Side-chain changes in a minibinder against a Bacteroides ovatus TIR domain protein

The site considered here asks a binder to cover exposed aromatic and aliphatic side chains while accommodating the acids and lysines beside them, whose charges are costly to remove from water. It lies on the helices and loops of a toll/interleukin-1 receptor (TIR) domain-containing protein from Bacteroides ovatus, and the binder is a 72-residue helical miniprotein. All structures and binding outcomes described here are computed, not measured.

Target sequence: MKYKYDVFISYSRRDYVDESYNVIPGNAIAEIQNVFDENGITYWFDKDGIYSGQEFIEIITGAIAESKILIFISSKHSNESMWTAGEIFEALDGEKAIIPVKIDNSQYNKKFKLLIRPLDYIDYLENPKNALKDLLRAINKVKEDIAQKQREEEKLREEREAEAKKEKIKKKSVFWQKTANV

Starting binder: SEEEYRRFQARFALYILDKKFGDEDPEIGKRMRDALDDPDATYEEYEDLFEEALERAEQNPDFRKRLLRFRR

Folding the sequences together gives this model.
Amino acid sequence: MKYKYDVFISYSRRDYVDESYNVIPGNAIAEIQNVFDENGITYWFDKDGIYSGQEFIEIITGAIAESKILIFISSKHSNESMWTAGEIFEALDGEKAIIPVKIDNSQYNKKFKLLIRPLDYIDYLENPKNALKDLLRAINKVKEDIAQKQREEEKLREEREAEAKKEKIKKKSVFWQKTANV
Amino acid sequence: SEEEYRRFQARFALYILDKKFGDEDPEIGKRMRDALDDPDATYEEYEDLFEEALERAEQNPDFRKRLLRFRR
Repeated sequence: MKYKYDVFISYSRRDYVDESYNVIPGNAIAEIQNVFDENGITYWFDKDGIYSGQEFIEIITGAIAESKILIFISSKHSNESMWTAGEIFEALDGEKAIIPVKIDNSQYNKKFKLLIRPLDYIDYLENPKNALKDLLRAINKVKEDIAQKQREEEKLREEREAEAKKEKIKKKSVFWQKTANV
Repeated sequence: SEEEYRRFQARFALYILDKKFGDEDPEIGKRMRDALDDPDATYEEYEDLFEEALERAEQNPDFRKRLLRFRR
């Protein structure tokens, strides 16, 4: 599997920009992006969020598919958003790793709470600096798990190819033995 | 507008759920696709249908096995 991004950031624009579309000073999403930039974590982030129609749906679902991890920024706003609900459901059915990051005390949206409540989450509100360290640690664990799975799949593919070559050699050897008896 | 944007967001969520579950429950799947094809469908219609379809999906044994397989 080829991944373009380490992370897809699922969030509500209301946690990132104010009503005048100015970035809210000190918002958790911008801080997370800064930490990702500092640590070489690649991510998909649609700050404009203004495209619509079937083409945009395909862009979003493609971006989720091309990401190793979906980070769900959990807030009162995102937990009332049908957009983040759709993104979470896409990631769950696609077997993507999901890491919830709680930036307030809101409850998960009832539409998907049974699906994401069992997941370990990052509590950003209590201690943002520790939360960012824990988030990086969780991301790196998922990246390592994916890398290990890919190494195992590569090893298995190499074993199948080696076995297929052995069978071809056996068939050639049997053929030559049969013709030599003539 | 923001109302149009929220309507699109709800339509997006319903579209995704239809693609993942709609064929496993033909009655709700048809209702979802009918709403997706309706140019006059409202945010509330999409949201209510999403909630109903998700409740059915959570009760569907085959679909639950796919989702629980994903849980870690």

In the starting model, binder helix 1 lays Phe8 and Phe12 against target Ile57 and Trp83, and pairs Lys20 with target Glu90 and Asp93. Helix 3 meets target Met82 and Lys111, while helix 4 covers target Leu92 and its surroundings. Each mutant is made from the template, meaning the best design so far, and compared with it. Residues belong to the binder unless assigned to the target.

1. With isoleucine in place of each of Ala10, Leu54 and Arg66, the mutant is predicted to bind less strongly than the template. The original residues, on helices 1, 3 and 4, meet target Met82, Lys111 and Asp93, respectively. Isoleucine cannot reproduce the arginine's salt bridge, and its β-branched shape may fit poorly, but no reliable pose emerges and the effects cannot be separated.

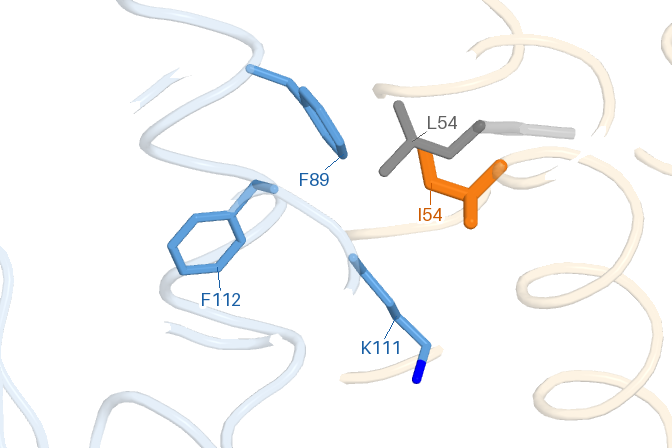
Isoleucine (orange) in place of Leu54 (gray), with target Phe89, Lys111 and Phe112 in blue. Here and below, any dashes link polar atoms that lie close in one sampled model; the description keeps to bonds found in a majority of the models.

2. Leucine in place of Arg71 is predicted to be a neutral change, and the template stays. Either side chain rests on target Pro118 from the end of helix 4, suggesting that this contact needs only a hydrocarbon surface.

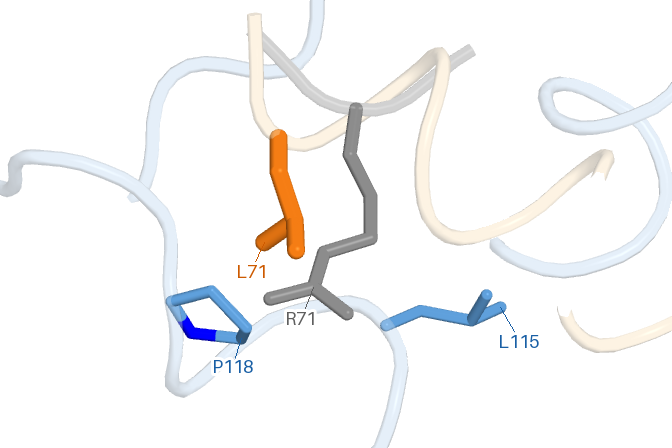
Leucine in place of Arg71, beside target Leu115 and Pro118.

3. Once leucine is put in place of Phe50, the modelled interaction is preserved at about the template's level. This helix 3 position keeps target Met82 and exchanges target Lys111 for Phe89. Elsewhere, Lys20 gains a hydrogen bond to the target backbone and Glu58 reaches target Leu114, while Tyr15 loses its hydrogen bond to target Gln54 and Tyr43 leaves target Met82. Gains and losses may cancel, and Phe50 is retained.

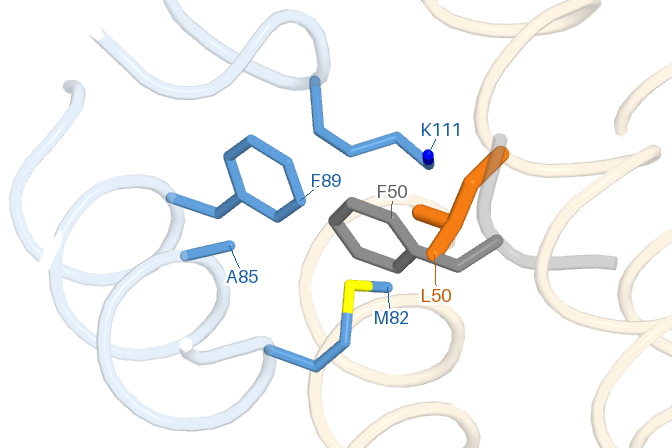
Leucine in place of Phe50, among target Met82, Phe89 and Lys111.

4. The model suggests that lysine in place of Tyr43, leucine in place of Glu47 and methionine in place of Phe70 leave affinity far lower than before. In the template, Tyr43 touches target Met82, Glu47 pairs with target Lys111, and Phe70 lies against target Leu92 and Ile98. The mutant cannot be placed with confidence, perhaps because aromatic packing and a charge pair are removed together.

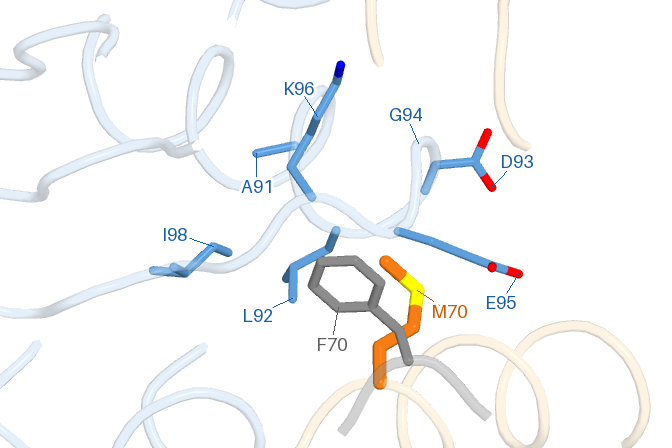
Methionine in place of Phe70, near target Leu92, Glu95, Lys96 and Ile98.

5. With serine in place of Phe12, aspartate in place of Lys20 and asparagine in place of Arg66, the predicted interaction is severely undermined. Serine is too small to fill the space Phe12 occupies among target Ile57, Ile60 and Trp83. The other changes remove positive partners of target Asp93, and the aspartate could repel it. Without a dependable pose, each explanation remains an inference.

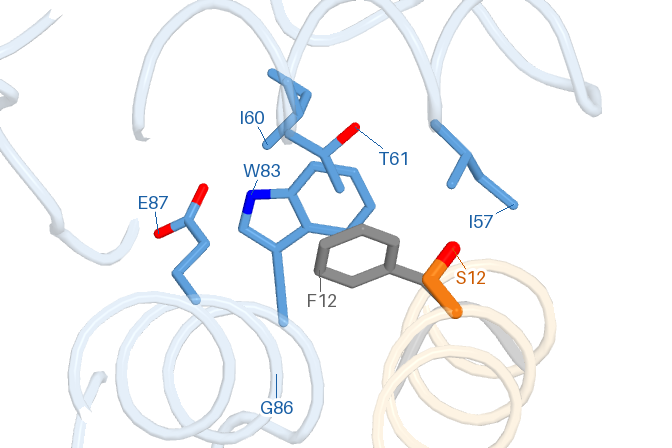
Serine in place of Phe12, laid onto the template's pose, with target Ile57, Ile60 and Trp83.

6. With arginine in place of Phe8, tyrosine in place of Phe12 and isoleucine in place of Phe50, the interface is expected to become weaker. The original rings cover largely nonpolar surface, including target Phe56, Ile57, Met82 and Trp83. A charge or hydroxyl may be costly to bury there, although the mutant's placement is uncertain and no single change can be blamed.

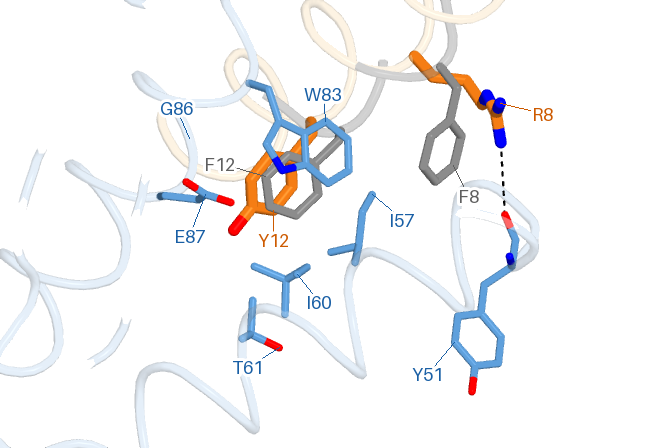
Tyrosine in place of Phe12 and arginine in place of Phe8, near target Tyr51, Ile57 and Trp83.

7. The mutant with leucine in place of Ala57 is predicted to bind more strongly and becomes the template. Neither residue at this helix 3 position makes steady contact with the target. However, Phe21 now reaches target Phe89 and Leu92, and Glu58 reaches target Leu114. The larger side chain may adjust the binder's own packing so that other residues are better presented.

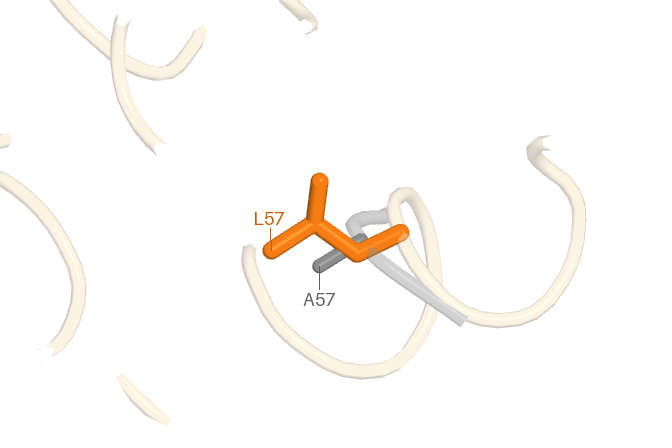
Leucine in place of Ala57, with no target residue near enough to be drawn.

8. Lysine in place of Glu2, tyrosine in place of Gln9 and glutamine in place of Glu51 give what is predicted to be a far worse binder. In the template, Glu2 and Glu51 form salt bridges with target Arg14 and Lys110, respectively, and Gln9 lies on target Trp83. Charge reversal, charge removal and crowding by the new ring are all plausible causes, but no trustworthy complex is available to distinguish them.

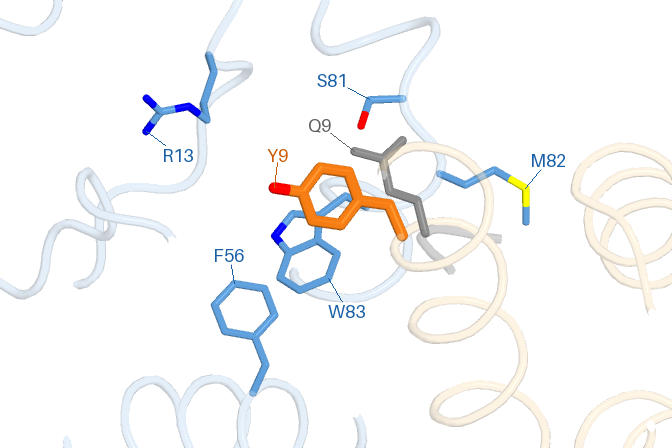
Tyrosine in place of Gln9, near target Phe56, Met82 and Trp83.

9. Once tryptophan stands in place of Ala13, glutamine in place of Leu17 and methionine in place of Phe50, the computed interaction is greatly weakened. The original residues together cover target Met82 and Phe89, whereas the mutant has no well-defined pose. Tryptophan may not fit where alanine sits, and glutamine is probably a poorer partner than leucine for an aromatic ring.

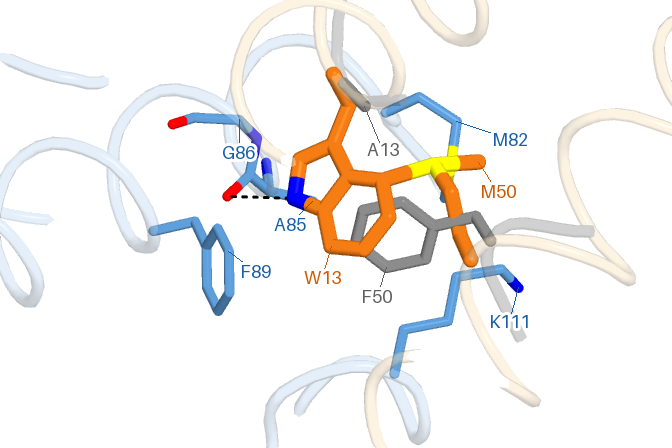
Tryptophan in place of Ala13 and methionine in place of Phe50, around target Met82 and Phe89.

10. The model suggests that arginine in place of Lys20 leaves affinity far higher than before, and this mutant becomes the template. Like lysine, arginine bridges from helix 1 to target Glu90 and Asp93. Its broad guanidinium group may span the neighbouring carboxylates with better hydrogen-bond geometry. The contacts alone do not explain so large a gain, since the charged partners are the same and Leu67 loses touch with target Leu114.

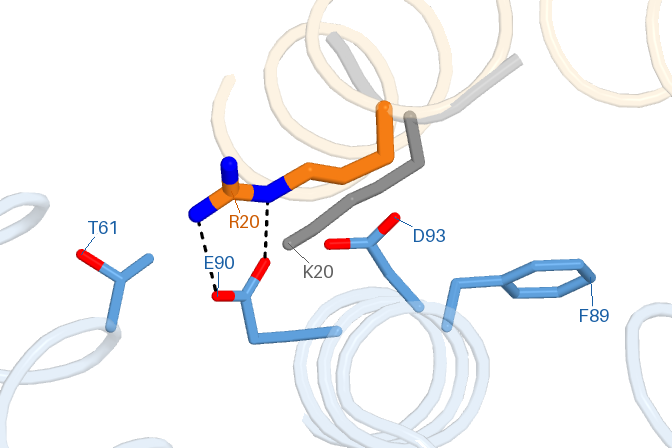
Arginine in place of Lys20, with target Phe89, Glu90 and Asp93.

11. With arginine in place of Tyr5, the predicted interaction is essentially undisturbed, and the template stays. Early in helix 1, the tyrosine only grazes target Arg13, and the arginine only grazes target Tyr51, as befits a peripheral position. Leu67 regains target Leu114 without evident benefit.

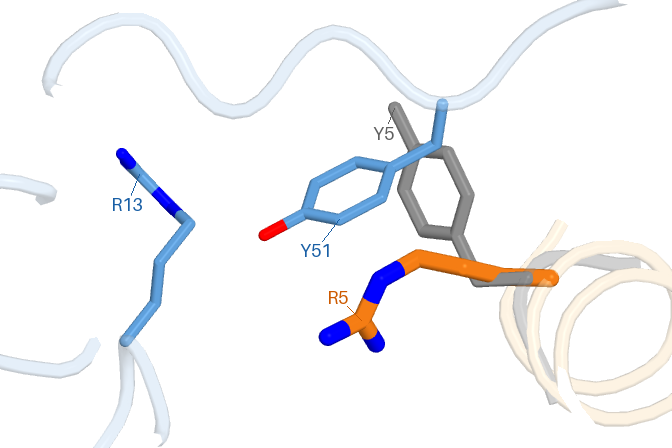
Arginine in place of Tyr5, near target Arg13 and Tyr51.

12. With tryptophan in place of Phe8, asparagine in place of Phe12 and phenylalanine in place of Glu47, the interface is expected to become much weaker. The template's phenylalanines share target Ile57 and Trp83, and Glu47 pairs with target Lys111. No convincing bound arrangement is found for the mutant. An oversized ring, a polar amide on nonpolar surface and the missing salt bridge could each contribute.

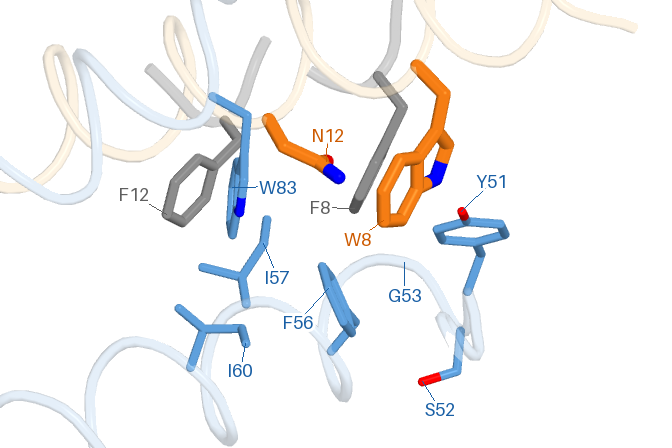
Tryptophan in place of Phe8 and asparagine in place of Phe12, with target Phe56, Ile57 and Trp83.

13. The mutant with aspartate in place of Gln9 is predicted to bind about as strongly as the template and is not adopted. Either residue lies against target Trp83, so this helix 1 contact appears to tolerate a shorter, charged side chain. On helix 4, Leu67 picks up target Leu114 and Phe70 parts from target Glu95.

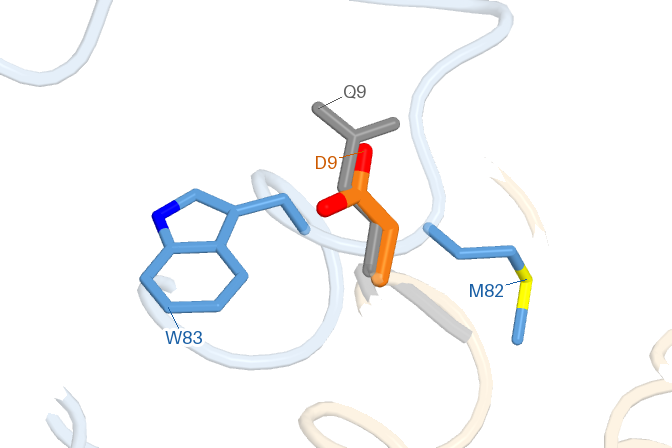
Aspartate in place of Gln9, beside target Met82 and Trp83.

14. Lysine in place of Arg66 is computed to be roughly neutral, and arginine is kept. Arg66 forms a salt bridge with target Asp93 and a hydrogen bond to its backbone. Lysine instead leans on target Leu92, while Phe63 gains target Phe89. The new packing may compensate, or this salt bridge may add little while Arg20 engages the same acid.

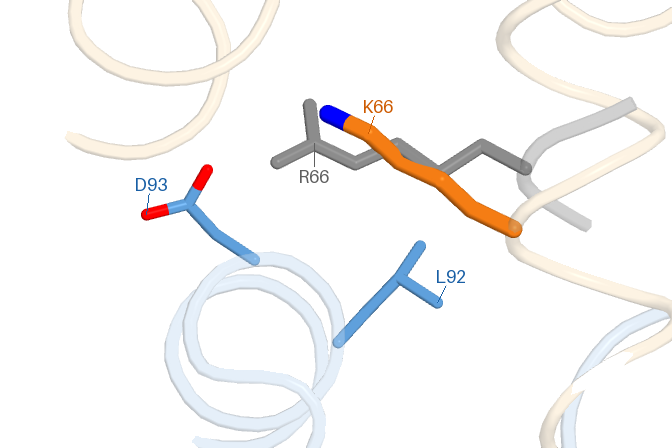
Lysine in place of Arg66, beside target Leu92 and Asp93.

15. Once serine is put in place of Phe70, the modelled interaction is about as strong as before, and the template stays. The helix 4 ring contacts target Ala91, Leu92, Glu95, Ile98 and Leu115, whereas serine merely brushes target Leu92, Leu115 and Leu119. The contacts do not explain why so much packing can be spared.

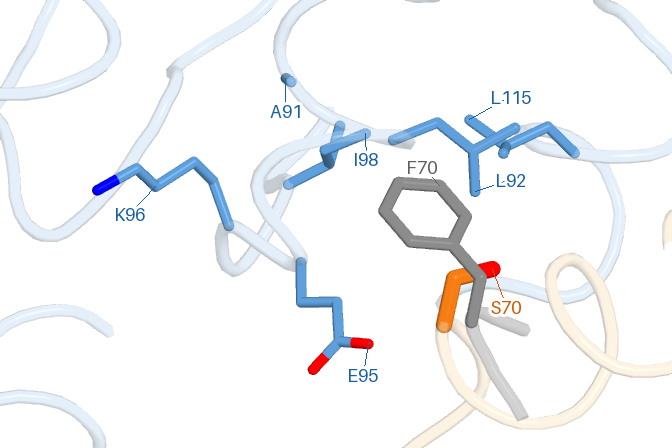
Serine in place of Phe70, with target Leu92, Glu95, Ile98 and Leu115.

16. The model suggests that arginine in place of Tyr5, aspartate in place of Gln9 and leucine in place of Arg71 leave affinity higher than before, and all three enter the template. Arg5 remains peripheral and Asp9 stays on target Trp83. Leu71 keeps target Pro118 but gives up the arginine's packing on target Leu114 and Leu115 and its hydrogen bond to the target backbone. Leu67 gains target Leu114, and Phe70 loses target Glu95. Each change appears neutral alone (Leu71 on an earlier template), so small benefits may be adding up, though the contacts show no clear cause.

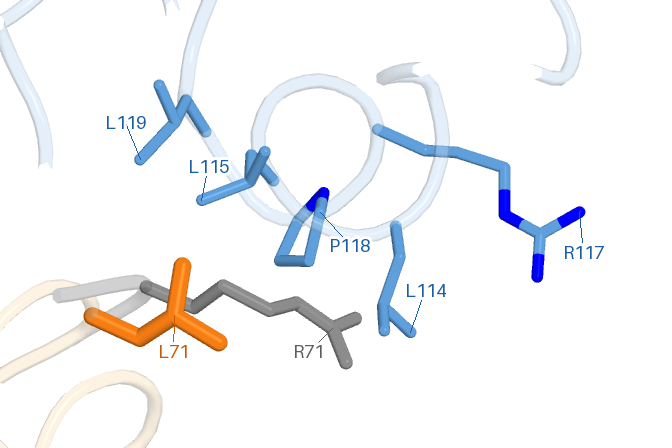
Leucine in place of Arg71, with target Leu114, Leu115 and Pro118.

17. With valine in place of Glu58, lysine in place of Arg66 and serine in place of Phe70, the predicted interaction is sharply undermined. Val58 still touches target Leu114, Lys66 keeps the salt bridge to target Asp93, and Arg69 gains packing on target Glu95. The visible loss is at position 70, where serine hardly reaches the surface around target Leu92 that the ring covers, but this mutant does not isolate that effect.

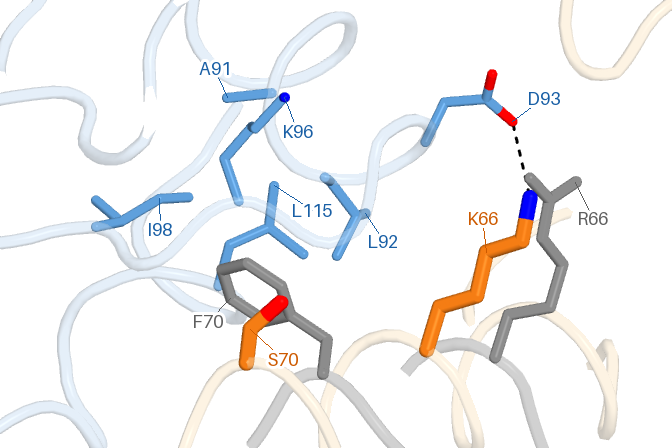
Serine in place of Phe70 and lysine in place of Arg66, near target Leu92, Asp93 and Ile98.

18. With serine in place of Phe70 alone, the interface is expected to become weaker, and the ring is retained. Packing against target Leu92, Ile98 and Leu115 gives way to glancing contact. The same change is neutral in mutant 15, possibly because Arg71 there secures the end of helix 4, although the templates also differ at positions 5 and 9. The larger loss in mutant 17 suggests an added cost from Val58, Lys66 or both.

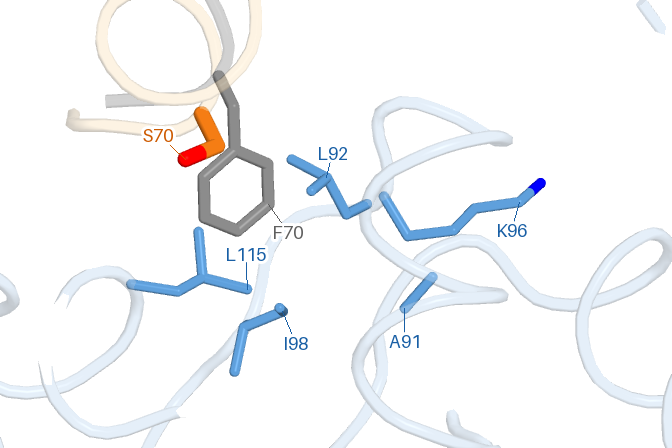
Serine in place of Phe70, with target Ala91, Leu92, Ile98 and Leu115.

The best design overall is mutant 16, which carries Arg5, Asp9, Arg20, Leu57 and Leu71. It is predicted to bind far better than the starting design, and its interface is modelled with confidence.

Final binder: SEEERRRFDARFALYILDKRFGDEDPEIGKRMRDALDDPDATYEEYEDLFEEALERLEQNPDFRKRLLRFLR

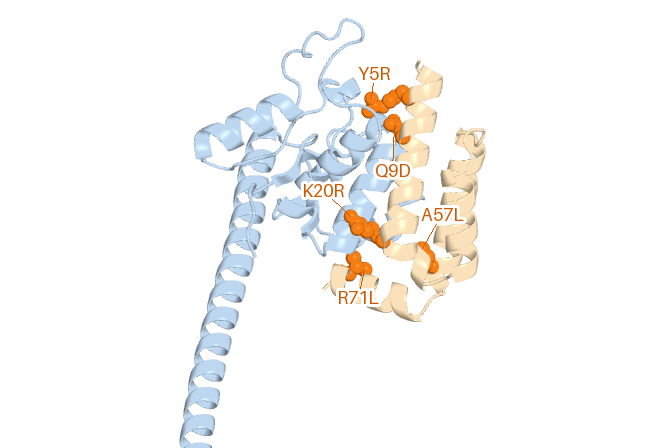
The final complex, with the target in pale blue, the binder in pale orange and side chains that differ from the start as orange spheres.

The predictions favor a binder with a nonpolar centre and complementary charges around it. Phe8 and Phe12 cover the region of target Trp83, the small Ala10 and Ala13 sit against target Met82, and Ile16, Leu17, Phe21, Phe50 and Leu54 surround target Phe89. The clearest single preferences are arginine at position 20, facing target Glu90 and Asp93, and leucine at position 57, which seems to act indirectly. Glutamates at positions 2, 47 and 51 meet basic target residues, although their value is tested only in combined changes.

On helix 4, the predictions favor Leu67, Phe70 and Leu71 over the patch formed by target Leu92, Leu115 and Pro118. Positions 5, 9, 50, 66 and 71 each tolerate the single change tried. Combinations that put polar or oversized residues into the nonpolar centre, or that strip charge partners from its rim, are best avoided. So is the assumption that a neutral change stays neutral, since the ring at position 70 is dispensable in one template but contributes to predicted binding in the final design.